# Designing a minibinder for a Sphingobacteriaceae dehydrogenase domain protein

Our target was the D-isomer specific 2-hydroxyacid dehydrogenase catalytic domain-containing protein from Sphingobacteriaceae.

Target sequence: MKATAYSINVDEKEHLVRSNAKTHDLTLISNALNASTLPYCAGKTVIIISGTDVLDKSLLISLKQMGVKHVITRSKSTAHIDLASAAELGIKVANNPSNDQSIENTAKQTIHNLDLWEAGRCVGRACCCHDCISTNKHDTEEI

Starting minibinder: GLKLSKEMVKKIKSLNDDVRVYENEFGEIYIKKGGIALVKIINDILILDMNGLSKEDQELALKLTIAVDKYKDEQ

Predicted structure:
């Protein structure tokens, strides 16, 4: 997978570099995702964000236009993401569902989410597939 | 790890006269302007921090990122 990660501090960079083990094509940016940093995802299909990076409809439209198909938030909460707009745009979203929100485990979960999408699998409760949305069922999820 | 060819280093330097390319004993690559790293390459990962960069240097960092990403895809 080709991904750009935003809002990455020094400790997070080290853990992501180690956990990735040269598997995915990553770019890591200390800066938050906004209009001025958006171009750094050019040629990438995945965006990795923090719980402090707000994805409103306007940003999601811009990400779609850049060719982004997937969003990973490193957080358990997805409250900062307009999931309805992501679904309308065909952008799949994954979170970190673990009770262990340590930097090390969050990095491992981020790489695991990339591995699952490269294998063509749905990831997390935030997976916005047609069947998941249309059934309104309680989803079963394997992570 | 990723190694920049002689041709790629020349291409990087052509984007701005003040850009220099360094490699340390760990194989980490630093693309610098005026002593400030615009792009770091560590274990094939591009690492950027635009805090404190001028708008001109941010635009240069973007051009460098695009060029290195294209080079990585060609390897």
């Amino acid at each position: 997978m080709k991904a750009t990660a935003y809002s990455i501090n020094v400790d997070e960079k080290e853990h992501l570099v180690r956990s990735n083990a040269k598997t995915h094509d990553l770019t890591l940016i200390s800066n938050a995702l906004n209009a001025s940093t958006l171009p750094y995802c050019a040629g990438k299909t995945v965006i990795i964000i923090s719980g402090t990076d707000v994805l409103d409809k306007s940003l999601l439209i811009s990400l779609k236009q850049m060719g982004v198909k997937h969003v990973i938030t490193r957080s358990k909460s997805t409250a900062h993401i307009d999931l309805a707009s992501a679904a309308e745009l065909g952008i799949k979203v994954a979170n970190n569902p673990s009770n262990d929100q340590s930097i090390e485990n969050t990095a491992k979960q981020t790489i695991h989410n990339l591995d699952l999408w490269e294998a063509g699998r749905c990831v997390g409760r935030a997976c916005c597939c047609h069947d998941c949305i249309s059934t309104n069922k309680h989803d079963t999820e394997e992570i | 790890g990723l190694k920049l060819s002689k041709e790629m280093v020349k291409k990087i330097k052509s984007l701005n006269d003040d850009v220099r390319v360094y490699e340390n004993e760990f194989g980490e690559i630093y693309i610098k302007k005026g002593g400030i790293a615009l792009v770091k390459i560590i274990n094939d990962i591009l690492i950027l921090d635009m805090n404190g960069l001028s708008k001109e240097d941010q635009e240069l960092a973007l051009k460098l990122t695009i060029a290195v990403d294209k080079y990585k895809d060609e390897q």

Every structure and every verdict on binding here came from computation, not from experiment.

## 1. Positions 44 and 73

We began with two binder changes, D to L at position 44 and D to R at position 73. The variant scored far below the reference, our name for the best design so far, which here was the starting sequence.

In the reference, binder D44 only grazed target K22, while D73, on the binder's second helix, formed a salt bridge with target K2 and lay near target D25. Arginine might suit that acid, but it would also face the lysine with a like charge. The variant could not be placed reliably on the target, and neither change could be blamed alone.

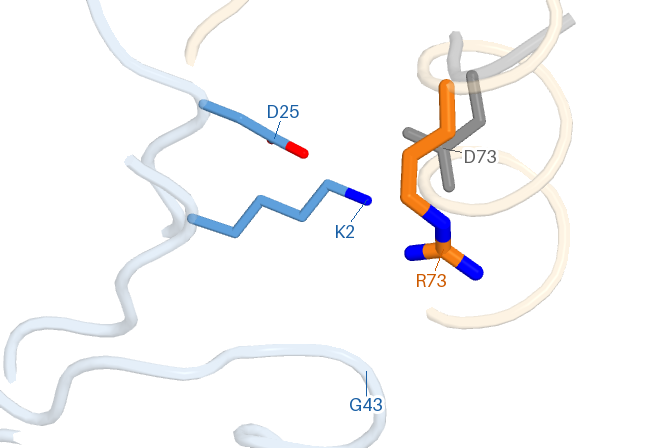
D to R at position 73 beside target K2 and D25, with the old side chain gray, the new one orange and target residues blue. In every panel, a dashed line is a polar contact in that particular model; the description keeps to bonds found in a majority of the models.

## 2. Positions 43, 45 and 47

Next came N to D at position 43, I to V at position 45 and I to L at position 47. Together they scored far below the reference.

The binder's loop residue N43 had rested against target V17 and K22. On its fourth strand, I45 had met target V17, L26 and L28, and I47 had met target K13 and L28. These were chemically modest changes, yet no dependable complex emerged to show which one mattered.

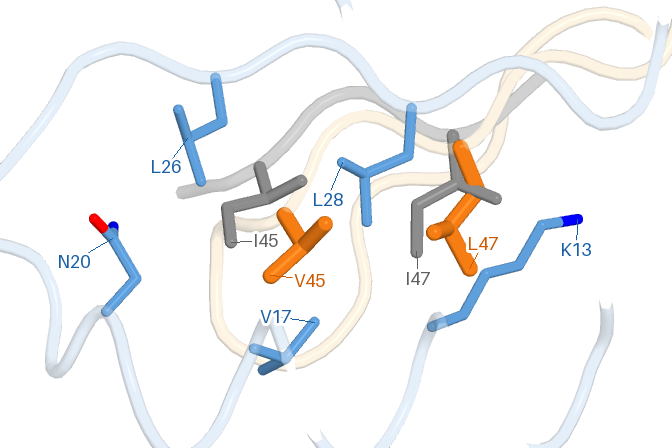
I to V at position 45 and I to L at position 47, laid onto the earlier pose near target K13, V17, L26 and L28.

## 3. Positions 34, 43 and 73

This variant combined G to K at position 34, N to K at position 43 and D to E at position 73. Its score fell far below the reference.

Binder G34 had made no consistent contact, although a loop glycine can matter for the fold. Lysine at 43 might have been repelled by target K22, and glutamate at 73 lengthened the acid paired with target K2. With the binding geometry unresolved, these remained only possible causes.

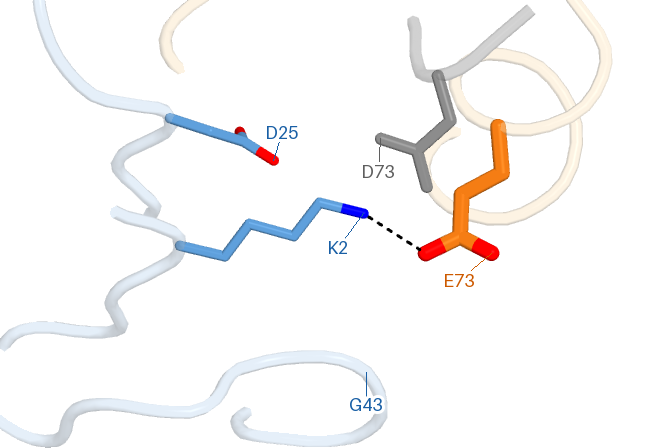
D to E at position 73, with target K2 and D25.

## 4. Positions 1, 45 and 50

The changes here were G to S at position 1, I to S at position 45 and M to I at position 50. The variant scored far above the reference, and all three were carried forward.

Binder S1 hydrogen-bonded to target K22, which glycine had only brushed, and binder D44 now settled against the same lysine. Binder S45 kept contact with target L26 but gave up V17 and L28. At 50, isoleucine did what methionine had done, touching target N31 and Y40 and bonding to N31 through its backbone. Closer engagement of target K22 may have helped, but no change was isolated.

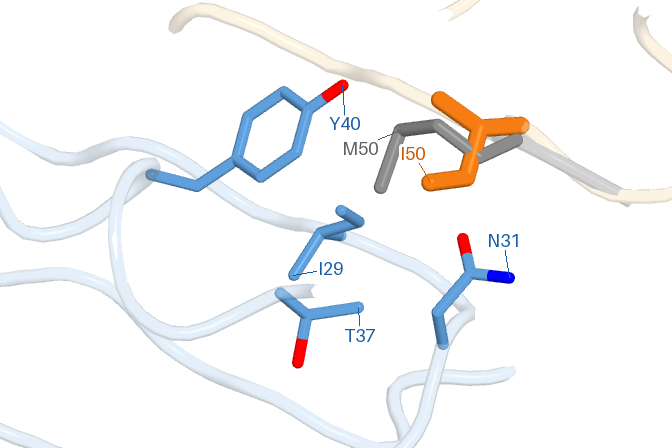
M to I at position 50, among target I29, N31, T37 and Y40.

## 5. Position 45

A single change, S to V at position 45, scored far below the new reference.

Serine had sat against target L26; with valine, the prediction found no trustworthy arrangement. Valine usually suits strands and hydrophobic neighbours, and the similar isoleucine had fitted here in the starting design, so the contacts did not explain this loss.

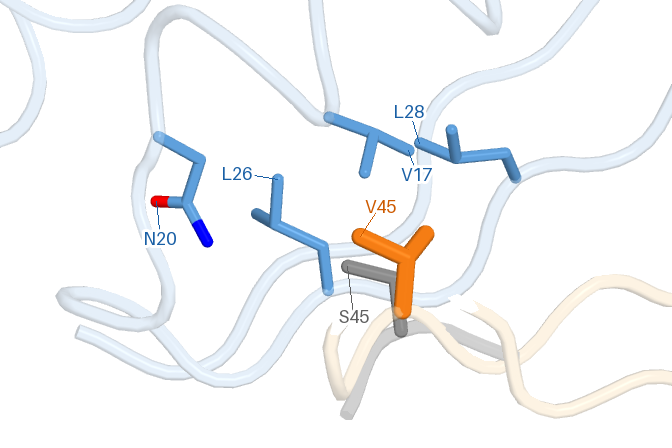
S to V at position 45, laid onto the earlier pose beside target V17, N20, L26 and L28.

## 6. Position 48

With L to Y at position 48, the score dropped far below the reference.

Binder L48 had done two jobs on the fourth strand. Its backbone paired with the backbone of target L28 and S30, and its side chain nestled against target I29 and Y40. The tyrosine variant had no reliable placement, perhaps because a rigid ring was hard to accommodate where the two strands met.

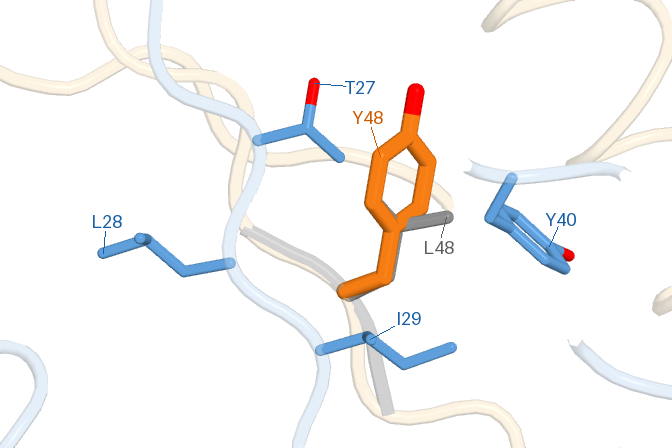
L to Y at position 48, facing target T27, L28, I29 and Y40.

## 7. Positions 45 and 51

We then had S to N at position 45 with N to Q at position 51. The pair scored far below the reference.

Binder N45 kept target L26 and added hydrogen bonds to target N20 and the backbone of A21. Binder Q51, however, lost asparagine's hydrogen bond to target N31 and leaned on S30 instead. Binder I47 moved from target L28 to V17, while binder N43 and D49 lost their packing with target V17 and S30, respectively. The new bonds apparently did not repay that disturbance.

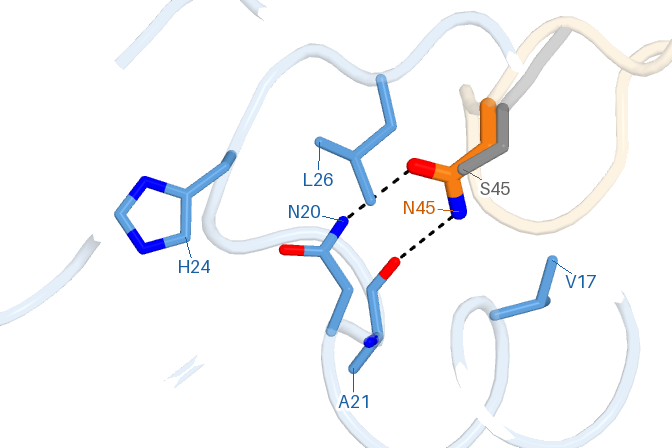
S to N at position 45, near target N20, A21 and L26.

## 8. Position 48

The next change, L to W at position 48, left the score far below the reference.

Leucine's fit against target I29 and Y40 gave way to a complex too uncertain to interpret. Taken with tyrosine, this suggested that the site had little room for a large aromatic side chain.

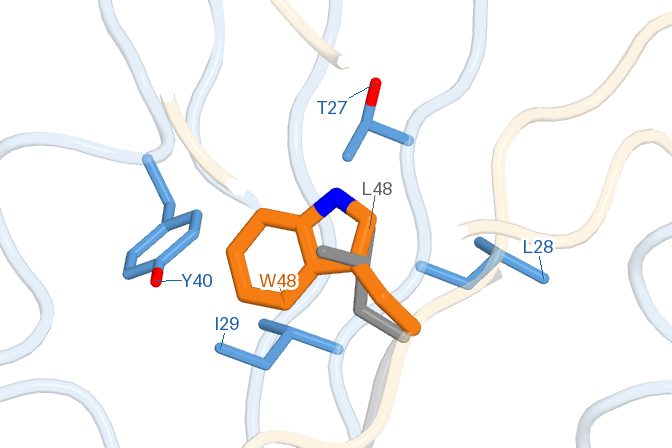
L to W at position 48, with target T27, L28, I29 and Y40.

## 9. Position 42

On the binder's third strand came I to V at position 42. It scored above the reference and was kept.

Both residues made only glancing contact with target V17, so the interface offered no clear explanation. Removing a methyl group may have eased the binder's own packing.

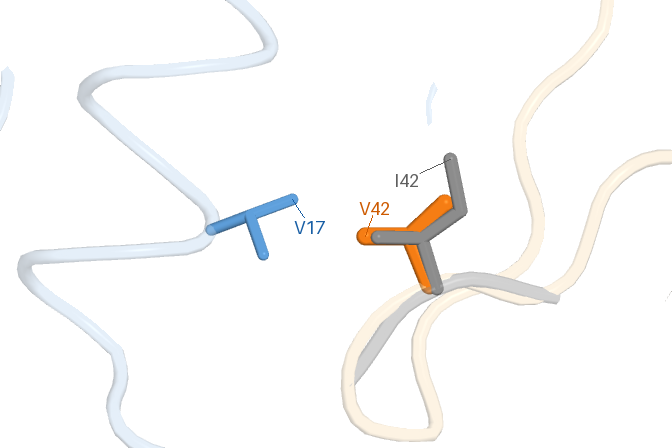
I to V at position 42, beside target V17.

## 10. Positions 48 and 51

This variant paired L to F at position 48 with N to Q at position 51, and it scored far below the reference.

Phenylalanine preserved the strand pairing and touched target T27 as well as I29 and Y40, but leucine's backbone hydrogen bond to target K13 disappeared. Binder Q51 now bonded to target N31 through its backbone. Elsewhere, binder S45 left target L26, and binder T65 left target Y40. The ring may have displaced its neighbours, though the glutamine could also have contributed.

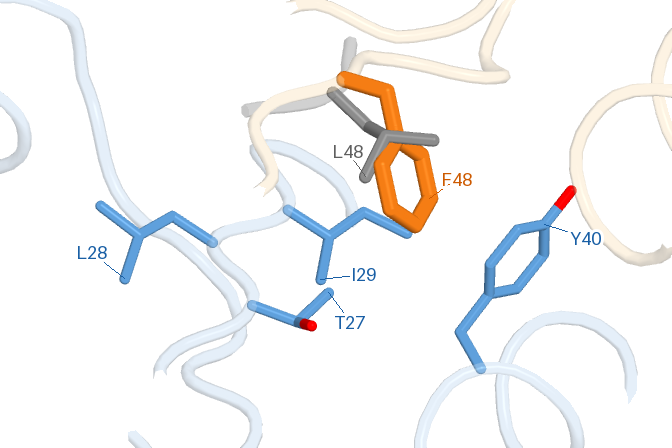
L to F at position 48, against target T27, I29 and Y40.

## 11. Position 50

Changing I to E at position 50 put the score far below the reference.

In the reference, this loop isoleucine lay against target I29, N31 and Y40. Glutamate hydrogen-bonded to the backbone of target S30 and N31 but lost Y40. Binder L48 also lost its backbone pairing with target S30, and binder S45 and I47 came away from target L26 and L28. Satisfying the carboxylate seemed to come at the expense of the strand.

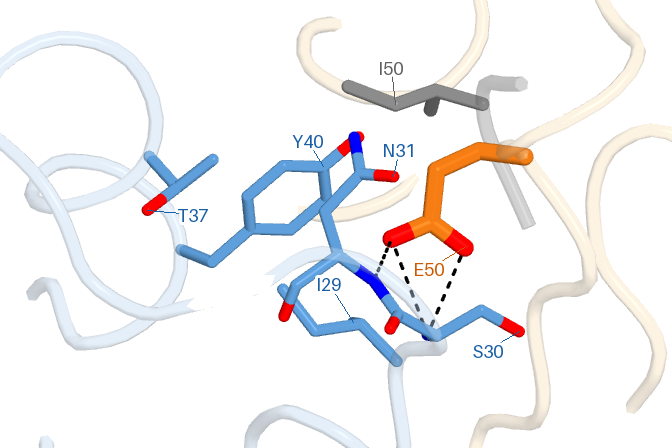
I to E at position 50, with target I29, S30, N31 and Y40.

## 12. Positions 47 and 48

Two neighbours traded identities, I to L at position 47 and L to I at position 48. The result scored above the reference and replaced it.

Each position kept its partners: target K13 and L28 for 47, and target I29 and Y40, along with the backbone bonds, for 48. Binder L62 gained a backbone hydrogen bond to target Y40, while binder I50 lost touch with that ring. Since only side-chain shape had changed, a subtly better fit was a reasonable inference, with the credit belonging to the pair.

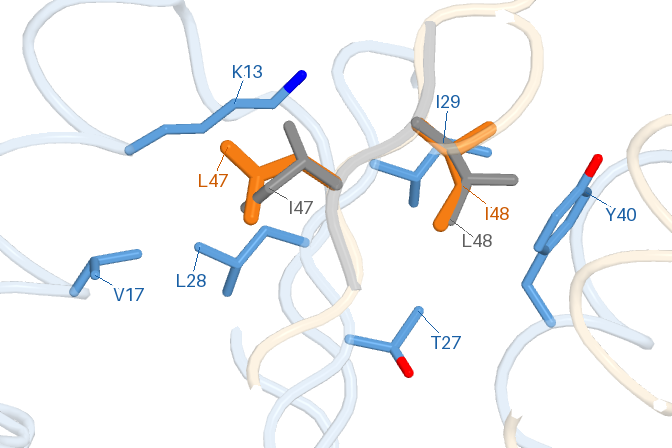
I to L at position 47 and L to I at position 48, with target K13, L28, I29 and Y40.

## 13. Position 47

Then came L to P at position 47, which scored far below the reference.

Leucine had covered target K13 and L28 from between the two binder residues that paired with the target's strand. Proline lacks an amide hydrogen and constrains the backbone, so it probably distorted this stretch. No convincing bound structure was predicted.

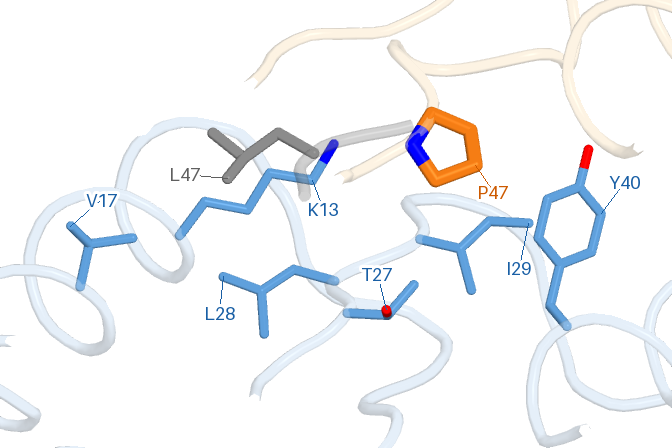
L to P at position 47, laid onto the earlier pose near target K13, V17 and L28.

## 14. Positions 45, 46 and 49

Here we had S to K at position 45, L to K at position 46 and D to E at position 49. The trio's score landed far below the reference.

Binder S45 had touched target L26, and binder L46 had lain over target T27 while pairing with the backbone of L26 and L28. Binder D49 had hydrogen-bonded to target S30. Two adjacent lysines may have been a poor match for this closely packed strand, but the variant's position was too uncertain to tell.

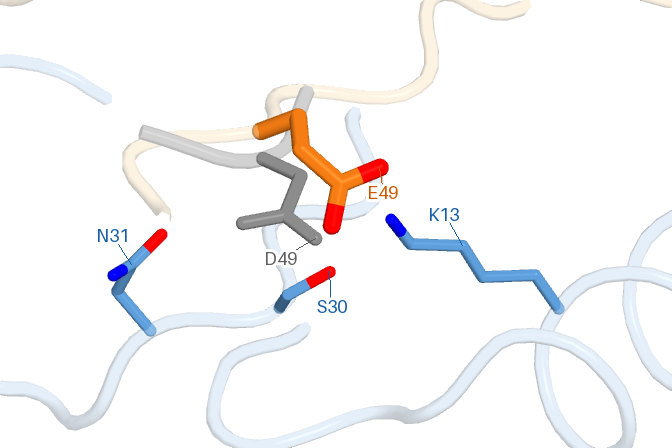
D to E at position 49, laid onto the earlier pose near target K13, S30 and N31.

## 15. Position 50

The variant with I to K at position 50 scored below the reference.

Lysine kept isoleucine's contacts with target N31, reached target I29 and Y40, and hydrogen-bonded to S36. Meanwhile, binder D49 lost its hydrogen bond to target S30. That loss, or the cost of putting a charge beside hydrophobic residues, may have outweighed the added contacts.

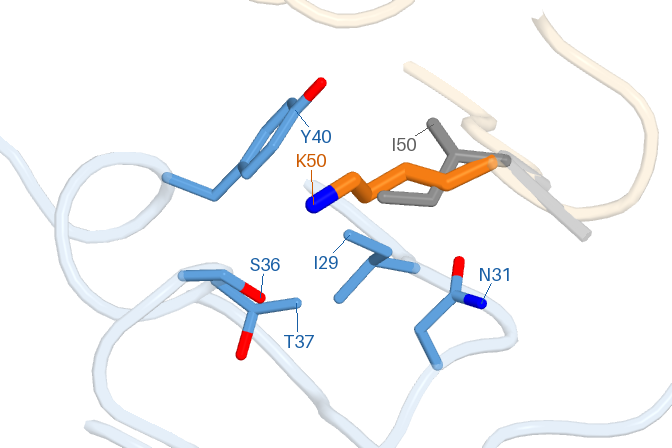
I to K at position 50, among target I29, N31, S36 and Y40.

## 16. Positions 44, 49 and 62

Three changes arrived together: D to L at position 44, D to N at position 49 and L to A at position 62. They scored far below the reference.

Binder L44 only skimmed target K22 and L26, and binder S1 and N43 lost their holds on target K22 and V17, respectively. Binder N49 still touched target S30, but without the hydrogen bond. On the second helix, binder A62 kept target Y40 but no longer reached P39. Several small losses probably added up.

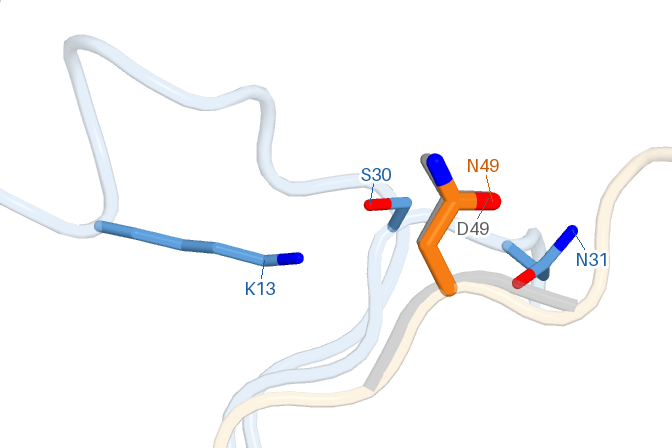
D to N at position 49, beside target K13, S30 and N31.

## 17. Positions 45 and 69

With S to I at position 45 and D to N at position 69, the variant scored about level with the reference. Neither change was kept.

Isoleucine extended serine's contact with target L26 to V17, N20 and L28, though binder D44 left target K22. On the second helix, binder N69 exchanged a salt bridge with target K44 for hydrogen bonds to T27 and K44, and removed a like charge near target D25. Gains and losses may have cancelled.

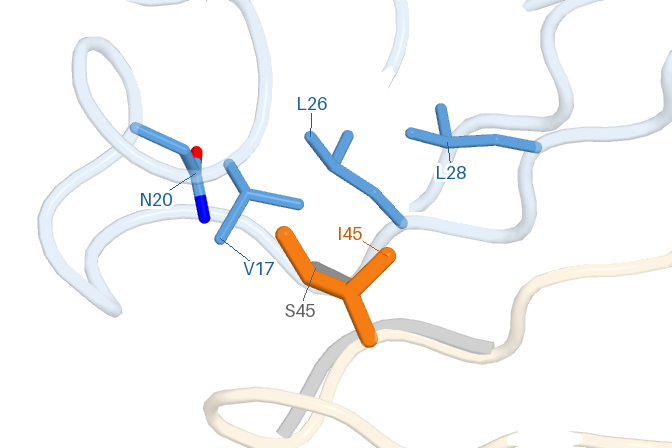
S to I at position 45, with target V17, N20, L26 and L28.

## 18. Position 48

The change of I to V at position 48 scored roughly even with the reference, so isoleucine stayed.

Valine retained the backbone bonds to target K13, L28 and S30, and the packing against I29 and Y40. A smaller aliphatic side chain was apparently enough.

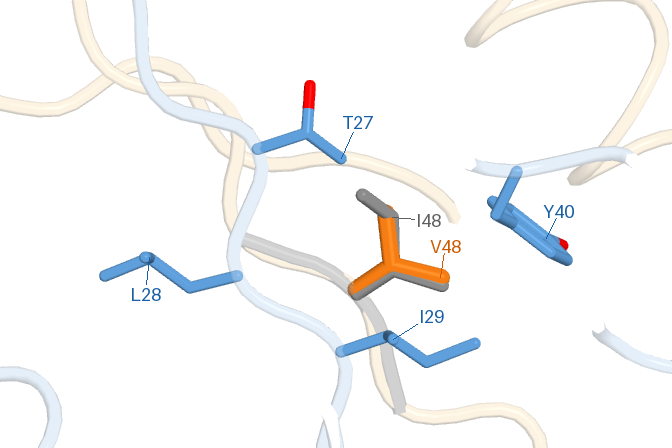
I to V at position 48, facing target T27, L28, I29 and Y40.

## The best design and what the predictions favored

Variant 12 was the best overall, scoring far above the start with a confidently predicted interface. It carried G to S at position 1, I to V at position 42, I to S at position 45, I to L at position 47, L to I at position 48 and M to I at position 50.

Final sequence: SLKLSKEMVKKIKSLNDDVRVYENEFGEIYIKKGGIALVKIVNDSLLIDINGLSKEDQELALKLTIAVDKYKDEQ

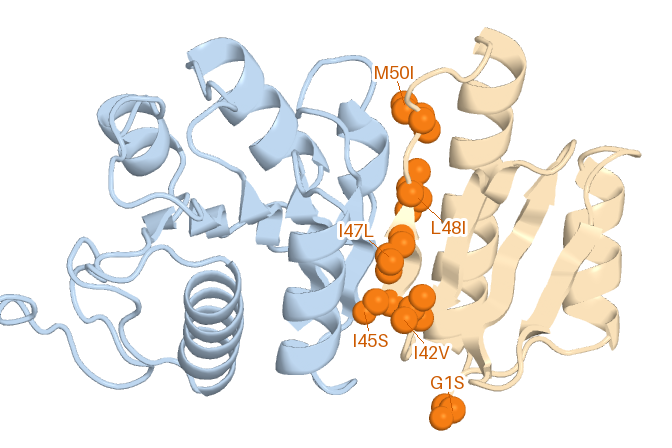
The whole final complex, with the target pale blue, the binder pale orange and side chains that differ from the start as orange spheres.

So what did this target want? The predictions favored a binder strand whose positions 46 and 48 paired with the backbone of target L26, L28 and S30. Aliphatic side chains suited it: leucine at 46 and 47, and isoleucine or valine at 48, against target I29 and Y40. Beyond the strand, the best design held target S30 and N31 with binder D49, a nonpolar residue at 50, and N51.

Around that core, binder S1, N43 and D44 met target K22, and binder L62 covered target P39 and Y40. Binder D69, K72 and D73 supplied opposite charges for target K44, D25 and K2, though none of these supporting positions was tested alone. Valine was preferred to isoleucine at 42. Position 45 followed no simple rule, since serine and isoleucine both appeared in high-scoring designs while valine fared badly.

The predictions argued against aromatic rings at 48, proline at 47 and charge at 50, and less certainly against glutamine at 51, which only appeared alongside other changes. Above all, they favored preserving the strand pairing and its packing over adding contacts that disturbed them.